Designing a minibinder against a class II aldolase/adducin domain

The target is the class II aldolase/adducin N-terminal domain from Thermoprotei.

Target sequence: MYDDLKKKVVEVMKFMEQHELNYGRSGNVSIRIQDTGHILITPTGVKKSALAEDDIAVVDLSGKTIEGKRKPSVEMPLHLAIYKNYDYINAVIHAHGIYSTALAVAREPLPPLVEEMVSLTGGDVKVAEYAPSGTDELAENAVKALHERKAVLLANHGIVACGETIDEALEILVLVERISKVYILSKVAGVPKVLPFESLEKQVQDFRKRIKRNSA

Starting binder: HNFSSSEEIAELVEEIMQMVAEIKQNGGGEDAKKELRSKIAQLAVLAMEHGKANQAELRDLMIQLQEIAEDGEMDPEEIMRLLRKIMEVVSKH

The predicted pose of the binder on its target:
Amino acid sequence: MYDDLKKKVVEVMKFMEQHELNYGRSGNVSIRIQDTGHILITPTGVKKSALAEDDIAVVDLSGKTIEGKRKPSVEMPLHLAIYKNYDYINAVIHAHGIYSTALAVAREPLPPLVEEMVSLTGGDVKVAEYAPSGTDELAENAVKALHERKAVLLANHGIVACGETIDEALEILVLVERISKVYILSKVAGVPKVLPFESLEKQVQDFRKRIKRNSA
Amino acid sequence: HNFSSSEEIAELVEEIMQMVAEIKQNGGGEDAKKELRSKIAQLAVLAMEHGKANQAELRDLMIQLQEIAEDGEMDPEEIMRLLRKIMEVVSKH
Repeated sequence: MYDDLKKKVVEVMKFMEQHELNYGRSGNVSIRIQDTGHILITPTGVKKSALAEDDIAVVDLSGKTIEGKRKPSVEMPLHLAIYKNYDYINAVIHAHGIYSTALAVAREPLPPLVEEMVSLTGGDVKVAEYAPSGTDELAENAVKALHERKAVLLANHGIVACGETIDEALEILVLVERISKVYILSKVAGVPKVLPFESLEKQVQDFRKRIKRNSA
Repeated sequence: HNFSSSEEIAELVEEIMQMVAEIKQNGGGEDAKKELRSKIAQLAVLAMEHGKANQAELRDLMIQLQEIAEDGEMDPEEIMRLLRKIMEVVSKH
């Protein structure tokens, strides 16, 4: 059931492994099906190279298993909390990119540095307060810090990227990881400067109009 | 978002004013100027999220503040003057 979307989840997980956006058994991906309210989510404890479509769990918003052989990711509370609080989000990716994790460890938000990032994510990328993995506290902190953006850093942990589709969520993950690298390097090269206020304001207004239209 | 109220902006403006006063009194090293630029960037985010009632005045003041923050000299008196005007604008609304 949902075979095409399960395939996309597996492809995104493999892409993340190939591009150093995860390490070990970390990282998780979910898709929300608007029509049913069902959520496709990666399982816990499966090696990325061995992940298959049949390993993808189907759950409801309460976390009850609808279909699947394997337990959902231990980070399922994080994914569900985002879906419950953000109607325009239908894909959630939790990843461990090198540069975004460096900012998360430093507890440093990613400022609004380039127009495309602001346009896609809705502003700066904030840092959620630390909480242990898999807890409701982490999920609550992430929802608060997401702050109507499509990306958030998790203190001492990694990044969450969101989208209206899985393709958008992946695009945002890749972009935020790249701009995290740019930010870190710009501090070495000189003093990073954020977008001029007019450009920042315009990009955020355009983002907000877009998510309002698509939520209808 | 329910936050980015005039009160949140005012609190950050007060924090920045304190930083500017310290730079003015003790001299500003590169680290102090870097921190100040970071806080002004945070203020820019809050100001654009705050939104609408006083947007023309707030916008003009934020443009001027960013320009001065990016200036190598970062004149503390000009920054303080702009911050006071921002405080006035958000206090009216």

All structures and binding changes here are computed predictions, and none is confirmed by measurement.

Q: If we make V45T in the starting binder, our first parent, do we lose predicted affinity?

A: Yes, it falls, and the parent stays. V45, on binder helix 2, rests against target P112 and D124, while the mutant cannot be placed reliably. Threonine swaps a methyl for a hydroxyl, which may be costly to bury in this parent.

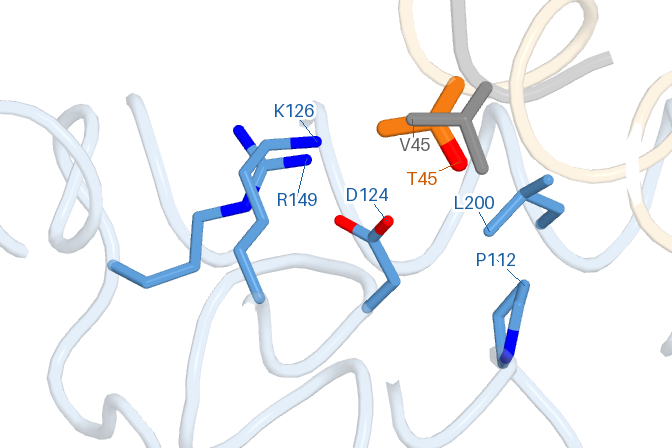
V45T near target P112, D124 and L200, with the old side chain gray, the new one orange and target residues blue. Throughout, dashed lines are the polar contacts of just the one model drawn; the text goes by what most predictions agree on, which may be fewer bonds.

Q: Is E22D predicted to be a gain-of-affinity replacement?

A: No, affinity is about unchanged, so the parent stays. Neither acid makes a lasting target contact from this spot on helix 1.

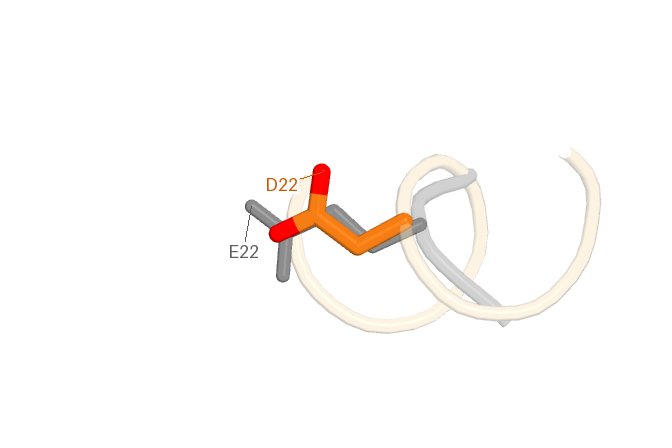
E22D, with no target residue close enough to draw.

Q: Say whether A44I raises predicted binding.

A: It doesn't; binding is about flat, and the parent stays. Both helix 2 side chains meet target F197. Binder Q42 gains target P109, but binder A41, A47 and I44's other neighbour M48 lose contacts, so the added bulk seems only to redistribute packing.

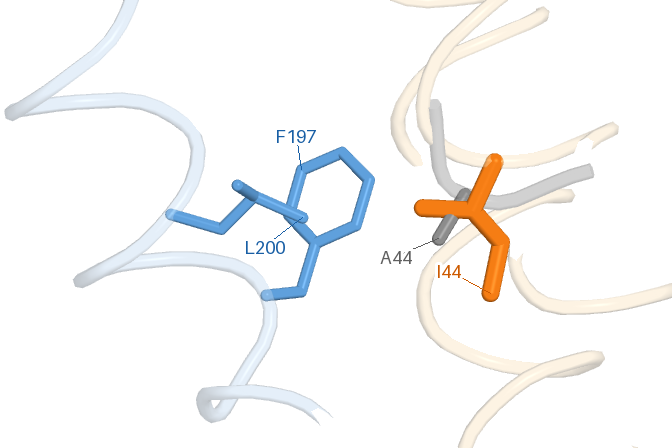
A44I beside target F197 and L200.

Q: Following A53S, how does the mutant compare with the parent?

A: It is predicted to bind comparably and is not kept. Neither alanine nor serine in this binder loop engages the target consistently.

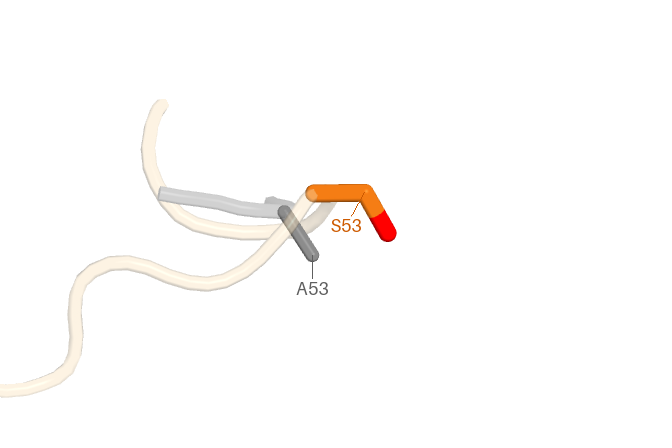
A53S, with no target residue within drawing range.

Q: Explain briefly how S4H, R59Y and I63H together change binding.

A: They erode predicted binding and are dropped. S4 has no regular target contact, but on helix 3, R59 and I63 lie against target F197 and E198, and R59 forms salt bridges with E198 and E201. The mutant's placement is uncertain. Losing the positive charge and a nonpolar neighbour could both contribute.

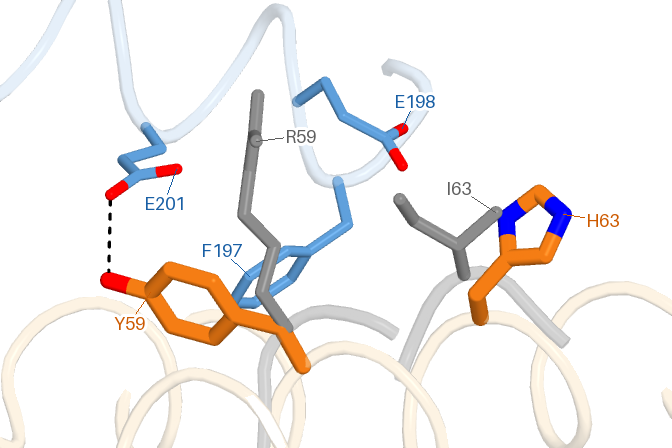
R59Y and I63H near target F197, E198 and E201.

Q: Is predicted binding worse or better with R37A, V45P and R59I?

A: Worse, so the parent stays. No dependable bound structure emerges. The replacements remove R59's charge, shorten the side chain that meets target V191 from position 37, and put a helix-disrupting proline into helix 2. Any of these could be responsible.

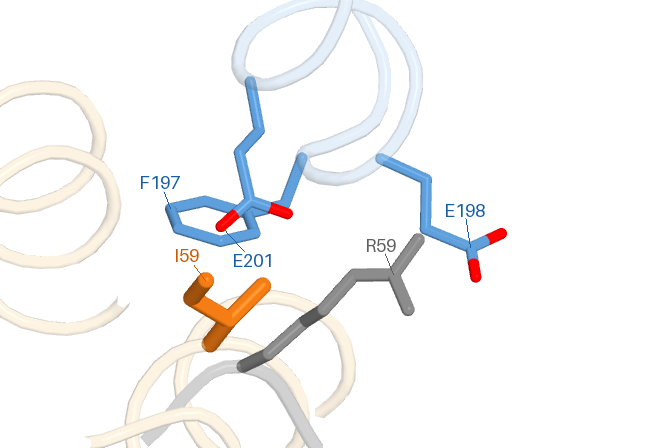
R59I near target F197, E198 and E201, with the mutant laid onto the parent's pose.

Q: If we make H1F, R59W and I63S, do we lose predicted affinity?

A: Yes, it falls, and the parent stays. H1 only grazes target H147, and the mutant's position is unresolved. Tryptophan cannot replace R59's salt bridges, and serine offers target F197 less nonpolar surface than I63, though neither effect is isolated.

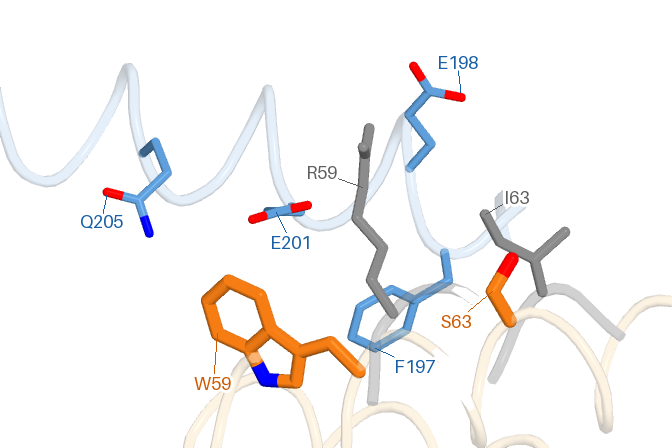
R59W and I63S near target F197, E198 and E201.

Q: Do M48I and E70D together give a predicted gain in affinity?

A: Yes, affinity improves, and this mutant becomes the parent. On helix 2, I48 keeps methionine's contacts with target F197, L200, E201 and V204, using a less flexible side chain. On helix 3, position 70 trades packing against target K193 for a backbone hydrogen bond with it. Binder E8 also gains a hydrogen bond to target H147, while binder V45 shifts toward target G123. Neither replacement can take sole credit.

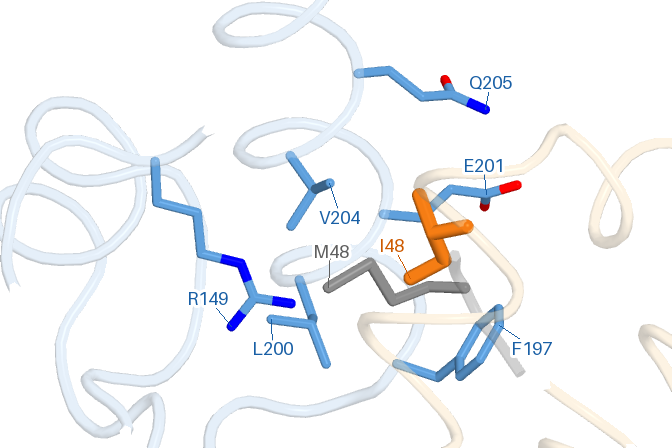
M48I among target F197, L200, E201 and V204.

Q: Say whether R37H raises predicted binding.

A: It doesn't; it lowers it, and the parent stays. R37 brushes target V191, whereas the shorter histidine finds no stable partner in this parent. So faint a contact hardly explains the decline.

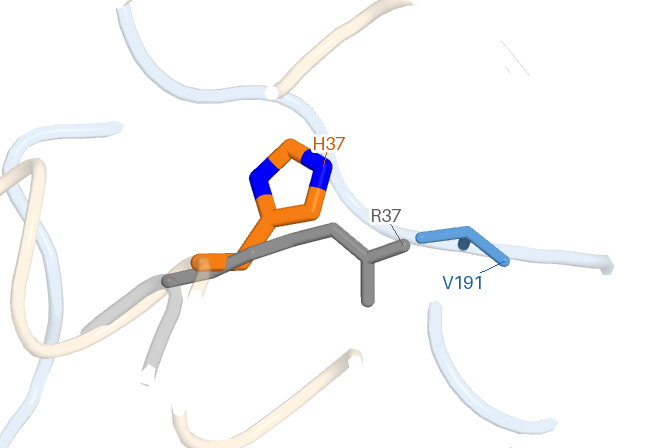
R37H near target V191.

Q: Following K34T, how does the mutant compare with the parent?

A: It is predicted to bind far better and becomes the parent. K34, on helix 2, makes no lasting contact, and in the starting design it lies near the like-charged target K187. T34 lightly touches target Y183, K187 and P192, and binder Q42 now meets target D124. A small, neutral side chain plausibly eases repulsion and allows a closer approach.

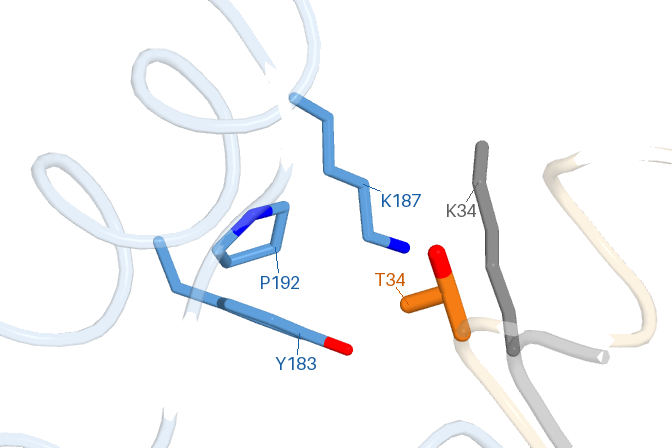
K34T beside target Y183, K187 and P192.

Q: Explain briefly how E30Q and E49D together change binding.

A: They erode predicted binding and are dropped. On helix 2, Q30 meets target V191 more fully than E30 does. However, D49 gives up E49's hydrogen bond to target H147 and salt bridge to R149, pairing with R208 instead. Aspartate may be too short to keep the original partners.

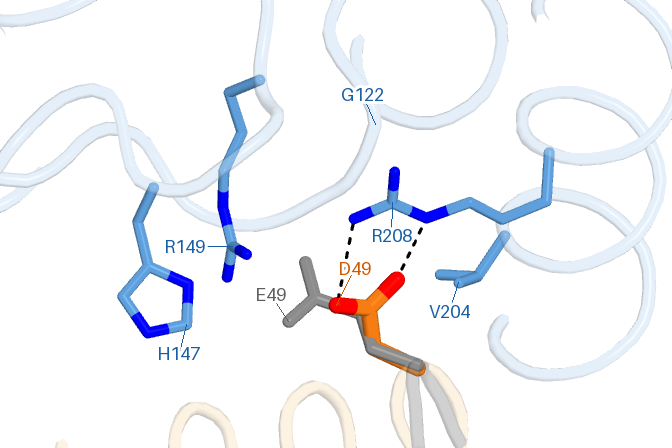
E49D near target H147, R149 and R208.

Q: Is predicted binding worse or better with R37H, M62L and D70E?

A: Better, and all three pass into the new parent. H37 hydrogen-bonds to the backbone of target P192, which arginine only skims. L62, like methionine, rests on target F197. The restored E70 lies against target K193 and hydrogen-bonds to the V194 backbone, while binder T34 settles onto target Y183 and K187. Since R37H fares worse alone in an earlier parent, its effect seems to depend on its surroundings.

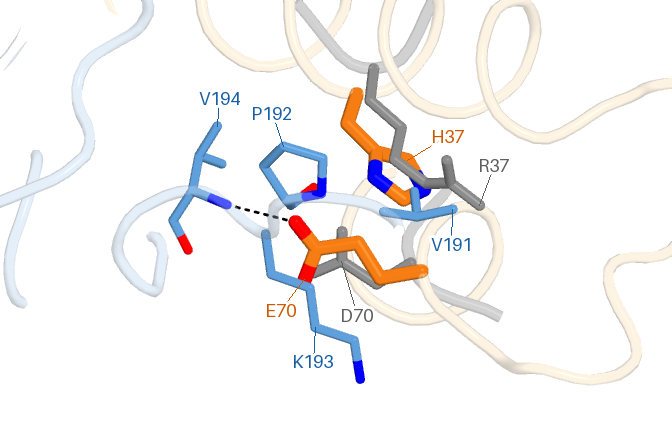
R37H and D70E along target V191, P192, K193 and V194.

Q: If we make S38I, A53Y and R59L, do we lose predicted affinity?

A: Yes, it falls sharply, and the parent stays. I38 adds target Y183 to serine's contact with P111, but binder T34 loses Y183 and K187, suggesting crowding. Y53 loses alanine's light touch on target F197 and E201. L59 gives up arginine's packing on F197 and salt bridge to E201. The blame cannot be divided among them.

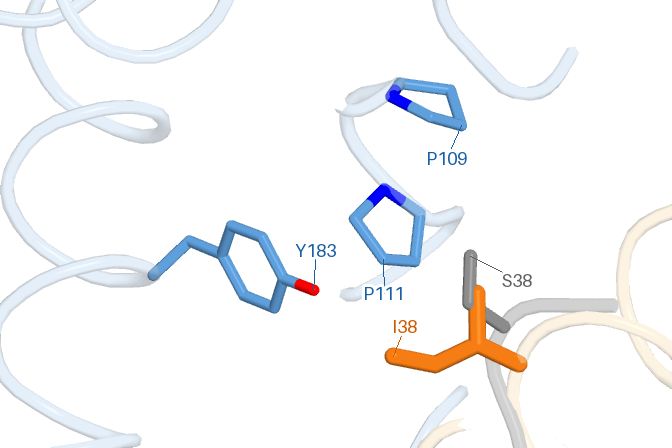
S38I near target P109, P111 and Y183.

Q: Do E11Q and Q42E together give a predicted gain in affinity?

A: No, affinity is about unchanged, and the parent stays. Position 11 has no consistent partner either way. Q42 rests against target D124, so E42 puts like charges close together, yet no clear penalty appears.

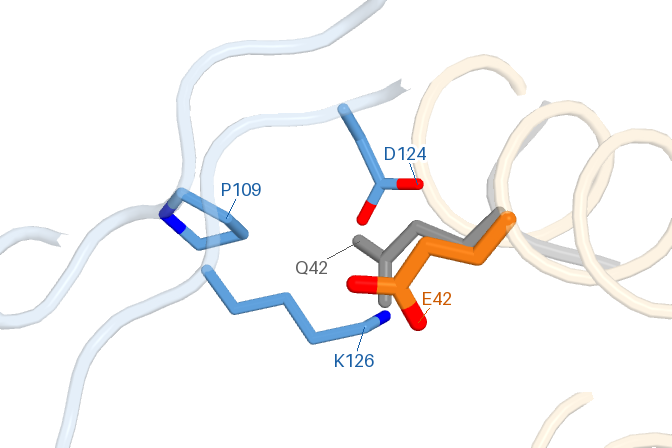
Q42E near target P109, D124 and K126.

Q: Say whether E30N, A41G and E49Q together raise predicted binding.

A: They do, and this mutant becomes the parent. N30 keeps the contact with target V191. G41 touches target P112 and V194 more lightly than alanine, perhaps making room for binder V45, which gains P112 and V204. Q49 trades the salt bridge to target R149 for a hydrogen bond, bonds to both the side chain and backbone of H147, and lies against R208. Its amide can donate and accept hydrogen bonds, which may suit this site, but the gain belongs to the set.

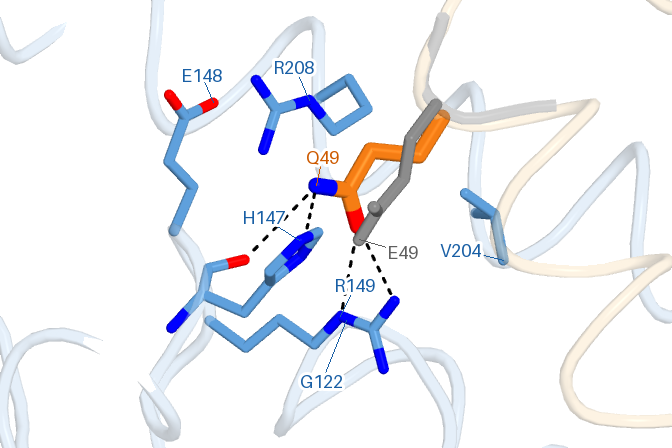
E49Q among target H147, R149 and R208.

Q: Following I16L, V45T and A53S, how does the mutant compare with the parent?

A: It is predicted to bind comparably and is not kept. Position 16 has no regular target contact. Of valine's target partners, P112, G123, L200 and V204, T45 retains only G123. S53 exchanges packing on target F197 for a hydrogen bond to E201. These effects may offset, or this parent may tolerate threonine better than the first.

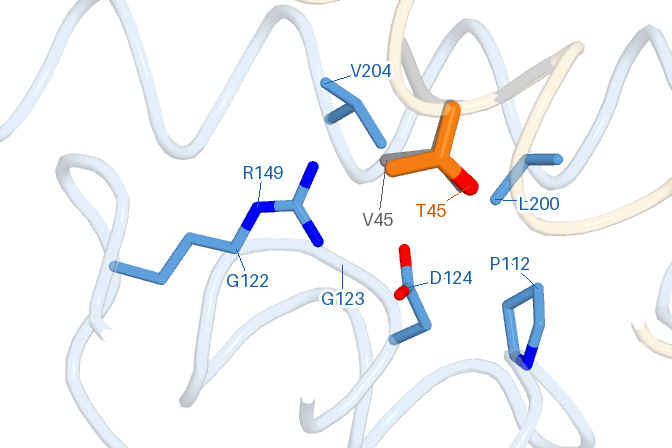
V45T near target P112, G123, L200 and V204.

The best design carries E30N, K34T, R37H, A41G, M48I, E49Q and M62L, and is predicted to bind far better than the starting binder.

Final binder: HNFSSSEEIAELVEEIMQMVAEIKQNGGGNDAKTELHSKIGQLAVLAIQHGKANQAELRDLLIQLQEIAEDGEMDPEEIMRLLRKIMEVVSKH

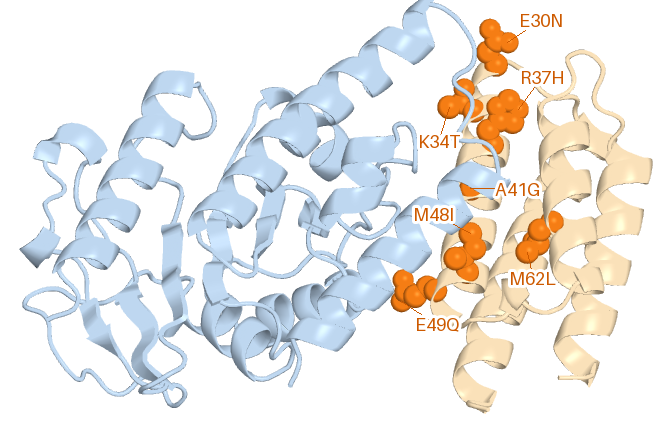
The final complex, with the target pale blue, the binder pale orange and side chains that differ from the start as orange spheres.

The predictions favor nonpolar cover for the target helix bearing F197, L200 and V204, supplied by binder A44, V45, I48, L62 and I63. Beside it, they favor a positive R59 facing target E201, and a small, neutral residue at binder position 34 facing target Y183 and K187. K34T is the only gain traced to a single replacement.

Around this patch, the favored design uses hydrogen bonds. Binder H37, Q66 and E70 meet the target backbone between P192 and F197, E8 meets target H147, and the long, polar Q49 reaches target H147 and R149.

The predictions argue against lysine at binder position 34, and threonine at 45 brings no gain. Replacing R59, shortening 49 to aspartate and adding proline to helix 2 also look risky, although each appears only alongside other replacements.